The target is a bacterial DUF5615 domain-containing protein: MKLLLDQGLPPSTALLLREAGIDTIHVAEIKLSAAEDTEIIEKAKEQGRVVITLDADFHALLALSEATSPSVIRIRIERLRAQALANLLITVMAECEADLEQGAVVTVEASRIRVRRLPLIT

The starting design is a 69-residue minibinder: MPDIEAMTIAELRAYLARLSGELKGLRERIAREEGAGGSSAGTERELRELQRYFFRVLFVTVRKVNAAQ

A model of the two together, with the target as the first chain:
Amino acid sequence: MKLLLDQGLPPSTALLLREAGIDTIHVAEIKLSAAEDTEIIEKAKEQGRVVITLDADFHALLALSEATSPSVIRIRIERLRAQALANLLITVMAECEADLEQGAVVTVEASRIRVRRLPLIT
Amino acid sequence: MPDIEAMTIAELRAYLARLSGELKGLRERIAREEGAGGSSAGTERELRELQRYFFRVLFVTVRKVNAAQ
């Protein structure tokens, strides 16, 4: 799996994930820091990347378009520093691999993980 | 079940690795049960219960790593 980290996430998390052997870019590295969410979705789909975000807006956009890709991991745990976030993502990717490869939105909360397969039904 | 709040980060990582192996075993068993045309509902319930526990251990680990940074 390949990752695209949204603006709300630390750029240093991308470095840590690359050191772990995961193909990861941050939107700042490709000059998309100010990009609209639809543009981020399009880039991730083109490159076969899972979007990592703090934001609920990707869920709404995927539902409206009935999209089957990209997969999204939404982090709802507050104040994660880069190492803890990298460790979390490595484990979530391993445990949700089949769903993320087939198209899913994975929401990570402090006490649970929710998985919804794409396309989202409204 | 052990007191995961008392475990060190190294102990928690080792424990997660063991639980991940158990999850893999349950997924393989489900695949065999479905391939044989039988019901996998009981094993799927075991998988969901163990997966819920696995993520609880993960979140304790992440919290401790986060605090140590």

All structures and binding effects described here are inferred by computation, and none is measured.

The site combines a target helix bearing Ala84, Leu88, Thr91 and Glu95, strand residues Val108 and Ile113, and loops around Ile77 to Arg81 and Ala110 to Arg112. It is largely nonpolar, with acidic Glu95 at one end and basic Arg81 at the other.

The binder lays Phe54, Phe55, Leu58, Phe59, Val62 and Val65 of its second helix along this surface. Its Asn66 and terminal Gln69 meet the target's Arg81 loop, while Ser20 and Arg27 of its first helix reach target Glu95. Each candidate carries edits to the binder and is compared with the reference, the best design so far, which is initially the starting design.

## Candidate 1

G42E+R56E is predicted to be harmless, with no gain, so the reference stays. Neither second-helix position holds a steady contact with the target before or after. The hydrogen bond from the backbone of binder Asn66 to target Arg81 disappears, apparently at little cost.

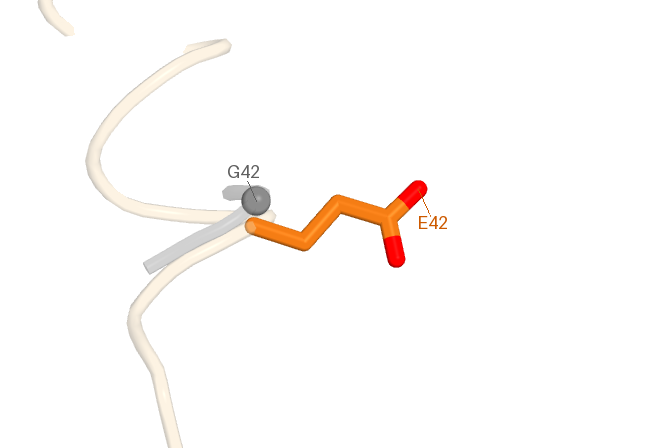
G42E, with no target residue near enough to draw; close-ups show old side chains in gray, new ones in orange and target residues in blue. In every panel, a dashed line is a polar contact in that particular model; the discussion ignores those that don't recur across predictions.

## Candidate 2

L58V+Q69M is predicted to be very harmful, and no reliable binding arrangement emerges. In the reference, binder Leu58 rests against target Leu88 and Thr91, while binder Gln69 hydrogen-bonds with target Arg81 and Ala84. Valine has less reach and methionine lacks glutamine's amide, so either edit could be responsible.

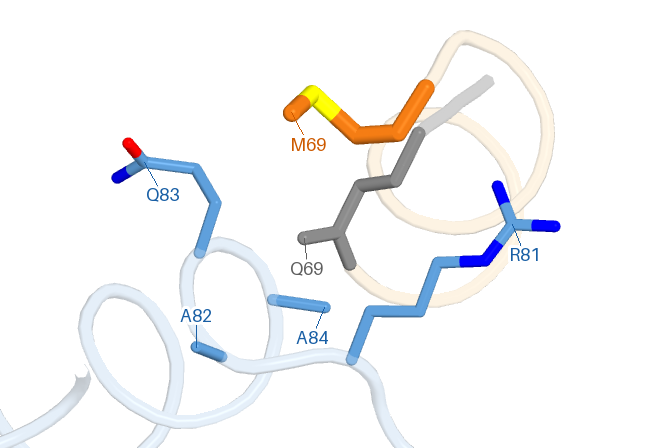
Q69M beside target Arg81, Ala82, Gln83 and Ala84.

## Candidate 3

For F54E+N66D, the prediction is strongly harmful, with the binder's placement left uncertain. Binder Phe54 covers target Thr91 and Glu95, where a glutamate would face a like charge. Binder Asn66 hydrogen-bonds to the backbone of target Arg79 and Arg81, and aspartate lacks its side-chain donor. Both are plausible costs.

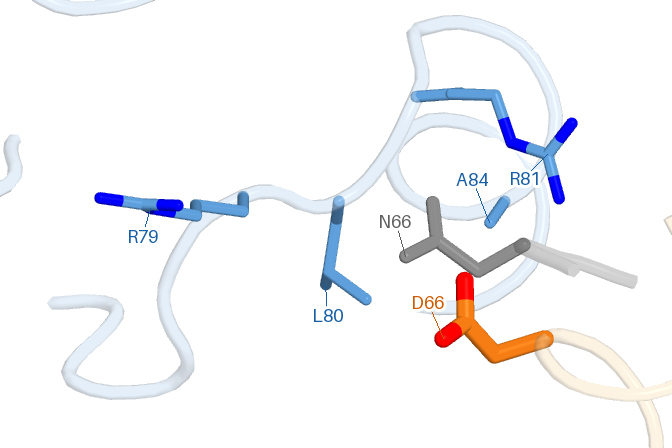
N66D with target Arg79, Leu80, Arg81 and Ala84.

## Candidate 4

R13I+R27A, both in the first helix, is expected to be very harmful. Binder Arg13 only grazes target Asn87, whereas binder Arg27 forms a salt bridge with target Glu95. Losing that charge pair is the likelier cause, though there is no trustworthy model of the edited complex.

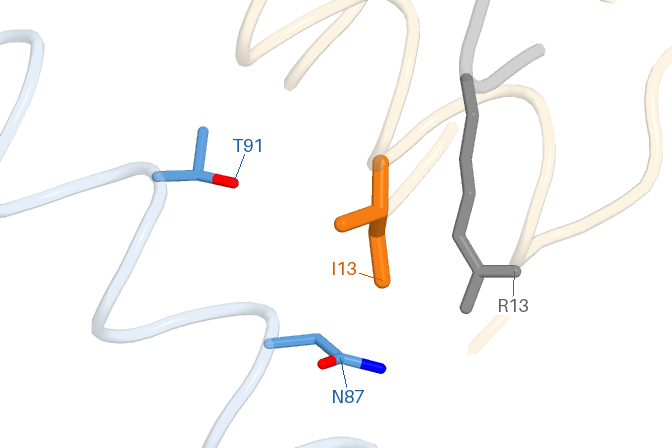
R13I near target Asn87 and Thr91.

## Candidate 5

F55G+F59I is predicted to be harmful and yields no dependable structure. Binder Phe55 lies against target Glu95 and Ile113, and binder Phe59 against target Ile77, Val108 and Ala110 through Ile113. Removing both rings probably leaves nonpolar surface uncovered, and glycine may also loosen the helix.

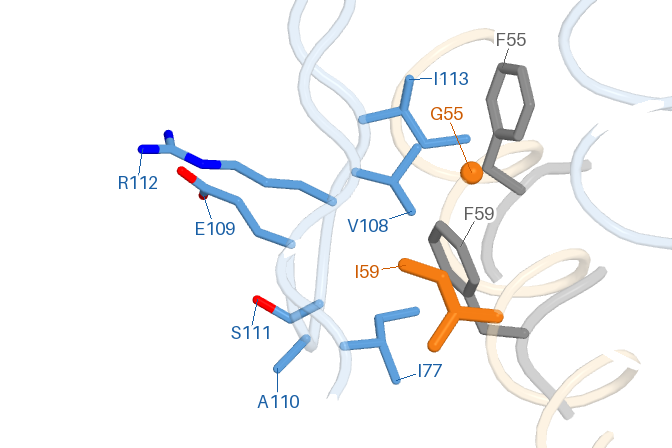
F55G+F59I with target Ile77 and Val108 through Ile113.

## Candidate 6

The pair G37S+G38R is computed to be harmless but no better, and is not kept. These binder loop positions make no lasting contact with the target in either form, which fits the unchanged result.

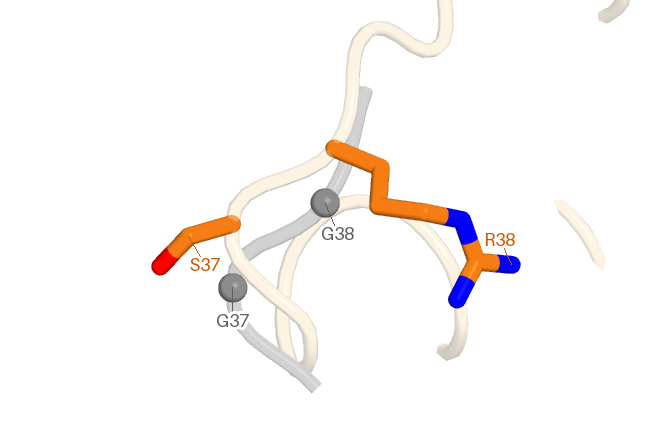
G37S+G38R, with no target residue close enough to show.

## Candidate 7

V65M+N66H is predicted to be severely harmful. Binder Val65 sits against target Gln83 and Ala84, and binder Asn66 fits beside target Leu80 and Ala84 while bonding to the loop backbone. Two larger side chains may crowd this close approach, but the complex is too uncertain to confirm it.

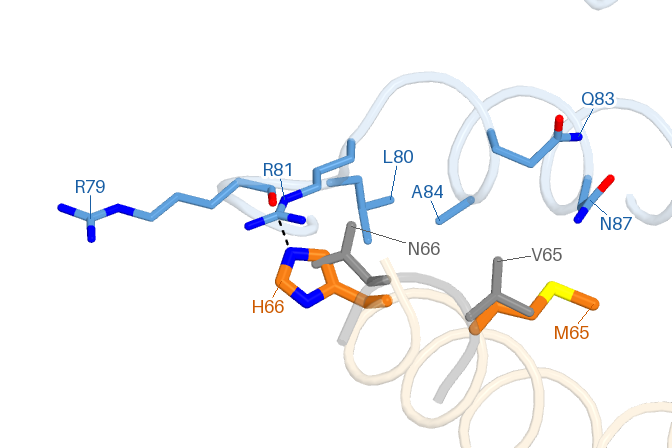
V65M+N66H among target Arg79, Leu80, Arg81, Gln83, Ala84 and Asn87.

## Candidate 8

F59Y+A67W is predicted to be helpful, and both edits enter the reference. Binder Tyr59 touches target Ile77 and Ala110, a narrower patch than phenylalanine covers, and binder Trp67 only brushes target Arg81, as alanine does. Binder Val62 gains packing against target Leu80 and Ala84. A small resettling of the helix may explain the benefit, which cannot be assigned to either edit alone.

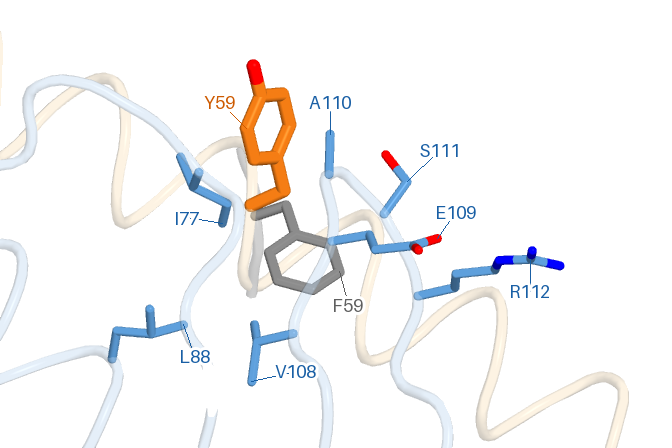
F59Y with target Ile77, Leu88 and Val108 through Arg112.

## Candidate 9

With S20R+Y59F, the predicted effect is very harmful, and the binder has no well-defined position. Binder Ser20 hydrogen-bonds to target Glu95, and arginine may be too long for that spot despite its complementary charge. Phe59 is compatible with the starting interface, which casts suspicion on S20R, although undoing the tyrosine may contribute.

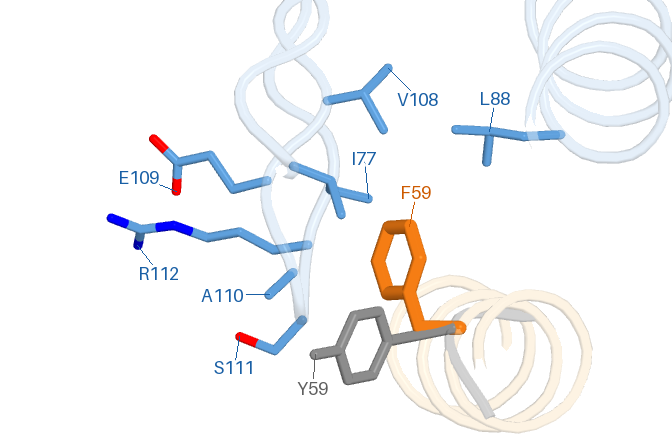
Y59F beside target Ile77, Leu88 and Val108 through Arg112.

## Candidate 10

Y59L+Q69E is predicted to be very helpful and becomes the reference, retaining Trp67. Binder Leu59 lies against target Ser111, Arg112 and Ile113 instead of Ile77 and Ala110. Binder Glu69 gives up glutamine's hydrogen bonds but stays against target Arg81, where a negative charge may suit, although no salt bridge is modelled.

Contacts also shift around target Glu95: binder Arg27 adds a hydrogen bond to its backbone, binder Gln51 now touches and hydrogen-bonds to it, and binder Ser20 lets go. Binder Val62 loses its recently gained contacts. The smaller leucine may let the helix seat differently, but the effects of the two edits are not separated.

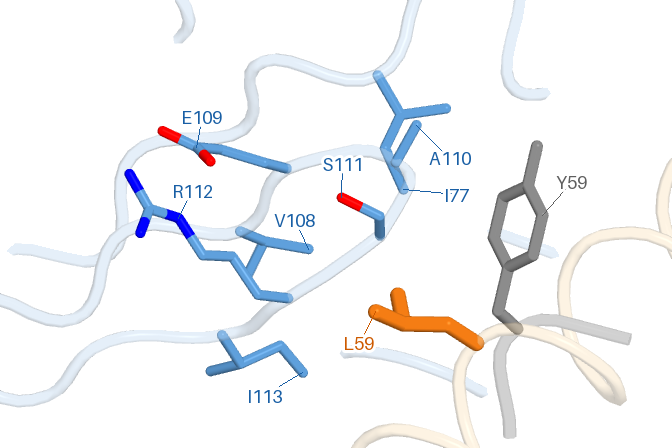
Y59L with target Ile77 and Val108 through Ile113.

## Candidate 11

L58F+L59M comes out as strongly harmful in the prediction, without a credible complex. Binder Leu58 meets target Leu88 and Thr91, and binder Leu59 meets target Ser111 through Ile113. Both replacements are still nonpolar, suggesting that shape matters here as well as hydrophobicity.

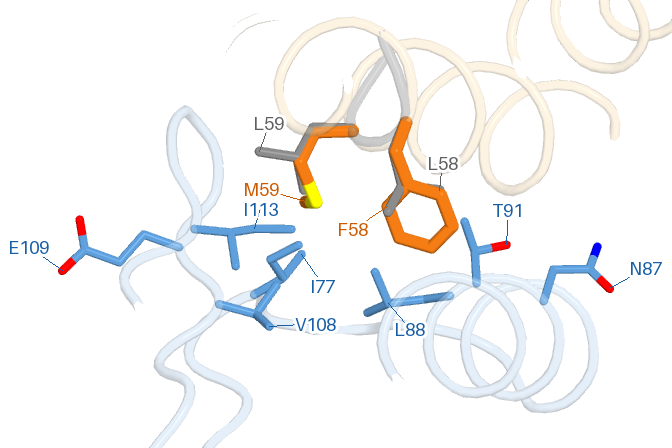
L58F+L59M laid onto the reference pose, with target Ile77, Asn87, Leu88, Thr91, Val108, Glu109 and Ile113.

## Candidate 12

L23M+R27Y is predicted to be very harmful, leaving the binding mode unresolved. Binder Leu23 hardly reaches target Glu95, but binder Arg27 holds it by both a salt bridge and a bond to its backbone. Tyrosine cannot supply the positive charge, the more likely source of the loss.

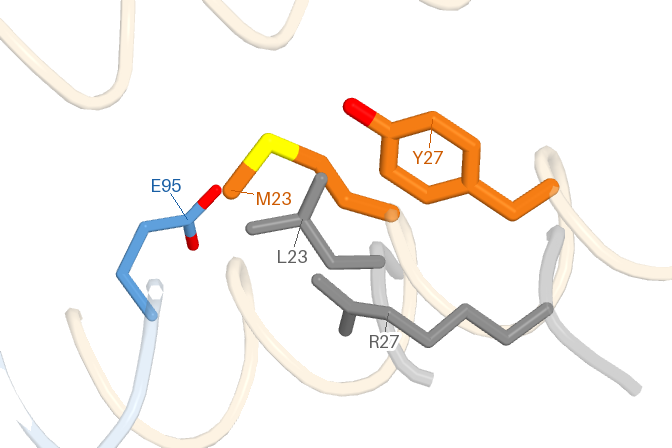
L23M+R27Y next to target Glu95.

## Candidate 13

The computed effect of L58N+N66T is severely harmful, and the new contacts cannot be read reliably. Asparagine at binder position 58 would put a polar amide against target Leu88. Threonine at binder position 66 probably cannot reproduce asparagine's bonds to the target loop backbone.

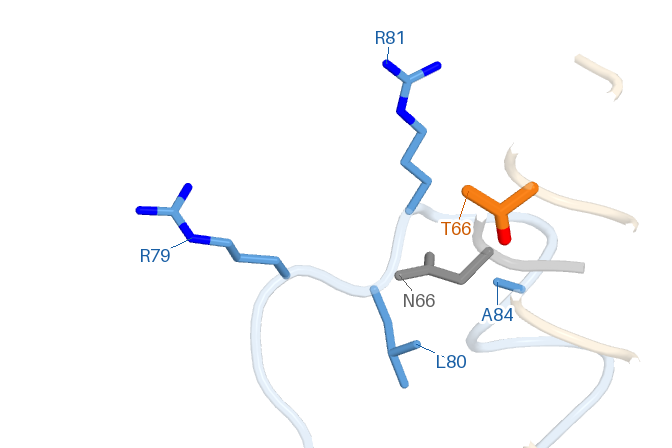
N66T with target Arg79, Leu80, Arg81 and Ala84.

## Candidate 14

E49D+L59F is expected to be very harmful and gives no settled complex. Binder Glu49 has no steady target partner, so the restored ring at 59 may be disturbing the fit that leucine allows. However, the starting design accommodates Phe59, and aspartate is a poorer helix former than glutamate, so E49D may share the cost.

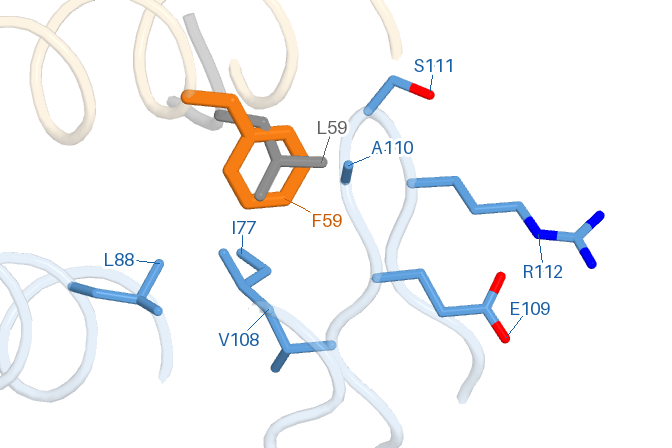
L59F near target Ile77, Leu88 and Val108 through Arg112.

## Candidate 15

L23R+F55V is predicted to be strongly harmful, with no convincing placement of the binder. In the reference, binder Phe55 spans target Glu95, Cys96, Ile113 and Val115, a patch that valine is probably too small to cover. Arginine at binder position 23 adds a charge at the interface edge, with unknown effect.

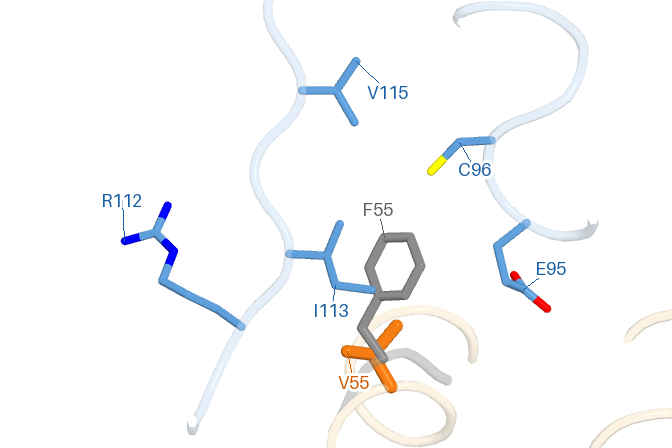
F55V with target Glu95, Cys96, Arg112, Ile113 and Val115.

## Candidate 16

N66D+E69D is modelled as very harmful. Neither aspartate keeps a steady target contact, so the binder loses Asn66's bonds to the target loop and Glu69's packing against target Arg81. Negative charge near the target's arginines seems a poor substitute for hydrogen-bond geometry and reach.

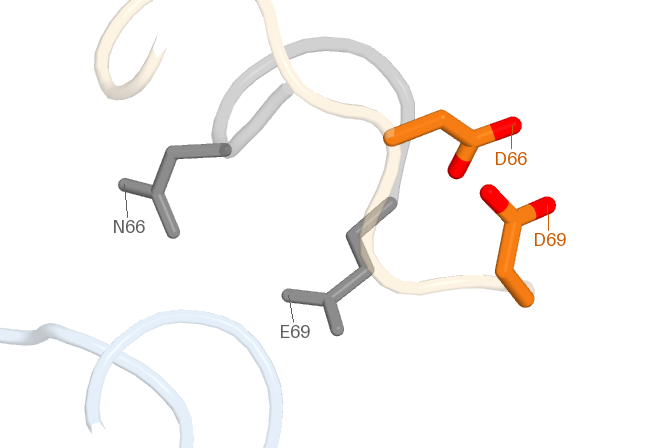
N66D+E69D, with the reference binder laid onto the new pose and no target residue near enough to draw.

## Candidate 17

For R13F+L23F, the predicted result is very harmful. Binder Phe13 only skims target Asn87, as arginine does. Binder Phe23 now presses on target Glu95, while the hydrogen bonds to that residue from binder Arg27 and Gln51 vanish. The ring may be displacing polar partners from an acidic residue, so added contact need not mean a better interface.

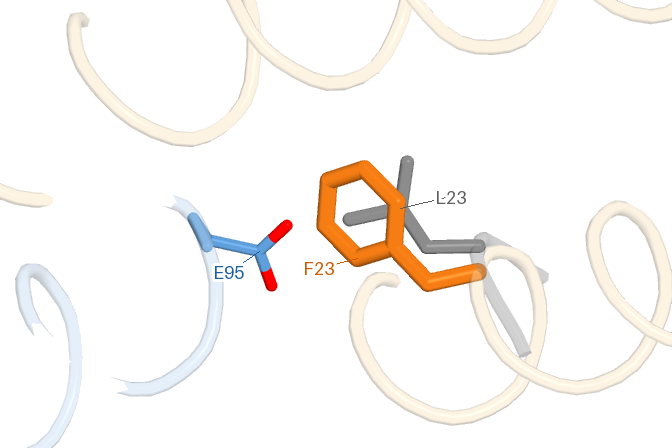
L23F beside target Glu95, with the reference binder laid onto the new pose.

## Candidate 18

F55R+L59Y is predicted to be severely harmful, and the bound arrangement is uncertain. Arginine at binder position 55 might complement target Glu95, but would also bring charge against nonpolar target Ile113 and Val115. Tyr59 is accommodated in an earlier reference, which points toward F55R, though giving up Leu59 may matter too.

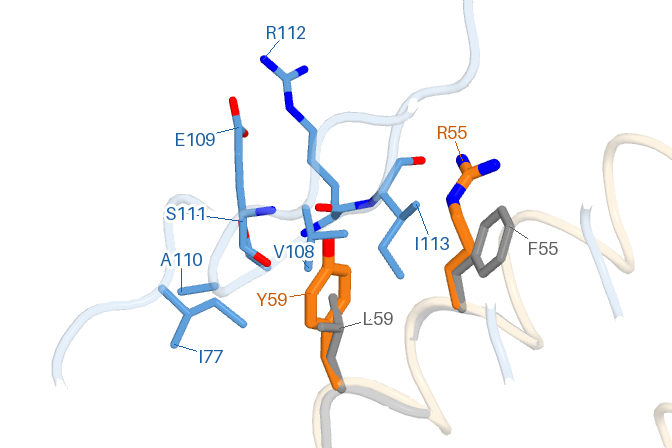
F55R+L59Y laid onto the reference pose, with target Ile77 and Val108 through Ile113.

## Candidate 19

N66D+E69F is computed to be very harmful and produces no reliable complex. Aspartate again removes the amide donor of binder Asn66, and phenylalanine removes the acidic side chain beside target Arg81. Every candidate containing N66D fares badly, which implicates that edit without isolating it.

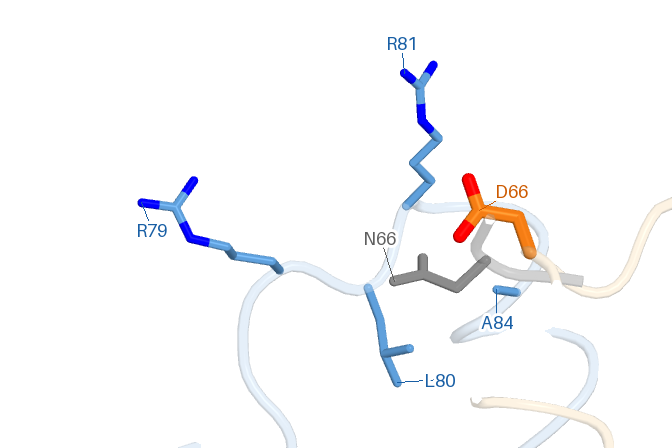
N66D beside target Arg79, Leu80, Arg81 and Ala84.

## The resulting design

The best design is candidate 10, which carries F59L+A67W+Q69E relative to the start and is predicted to be far better than it.

Its sequence is: MPDIEAMTIAELRAYLARLSGELKGLRERIAREEGAGGSSAGTERELRELQRYFFRVLLVTVRKVNWAE

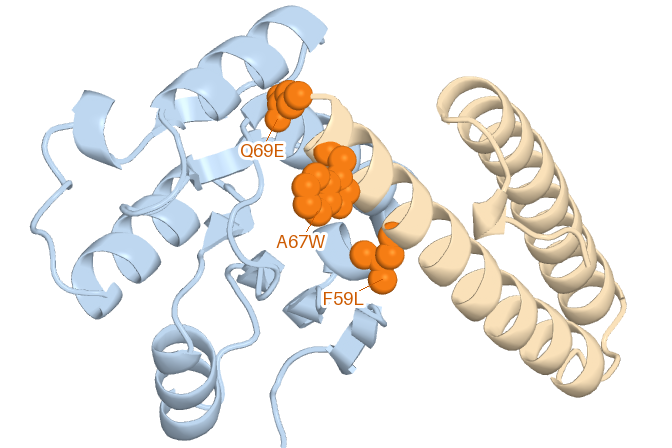
The whole final complex, with the target pale blue, the binder pale orange and side chains that differ from the start as orange spheres.

## What this target wants

The predictions favor a closely fitted nonpolar helix face with polar anchors at both ends. In the middle, they favor aromatic Phe54 and Phe55 on the binder, covering target Thr91, Glu95, Cys96, Ile113 and Val115. Binder Leu58 and Val62 cover target Leu88, and compact binder Val65 meets target Ala84. At binder position 59, the best design uses leucine against target Ser111 through Ile113, although aromatic rings fit in earlier designs.

At one end, target Glu95 is best served by positive and polar partners, binder Arg27 and Gln51. At the other, the backbone of target Arg79 and Arg81 favors the neutral amide of binder Asn66, with binder Glu69 alongside. Binder Trp67 is carried along without a clear role of its own.

Since all edits come in pairs, these individual preferences are inferences. The predictions tolerate the changes tried away from the interface, at binder positions 37, 38, 42 and 56. They argue against replacing the binder's Arg27 or Asn66, shrinking or charging its central phenylalanines, reshaping its Leu58, or adding bulk at its positions 20 and 23 beside target Glu95.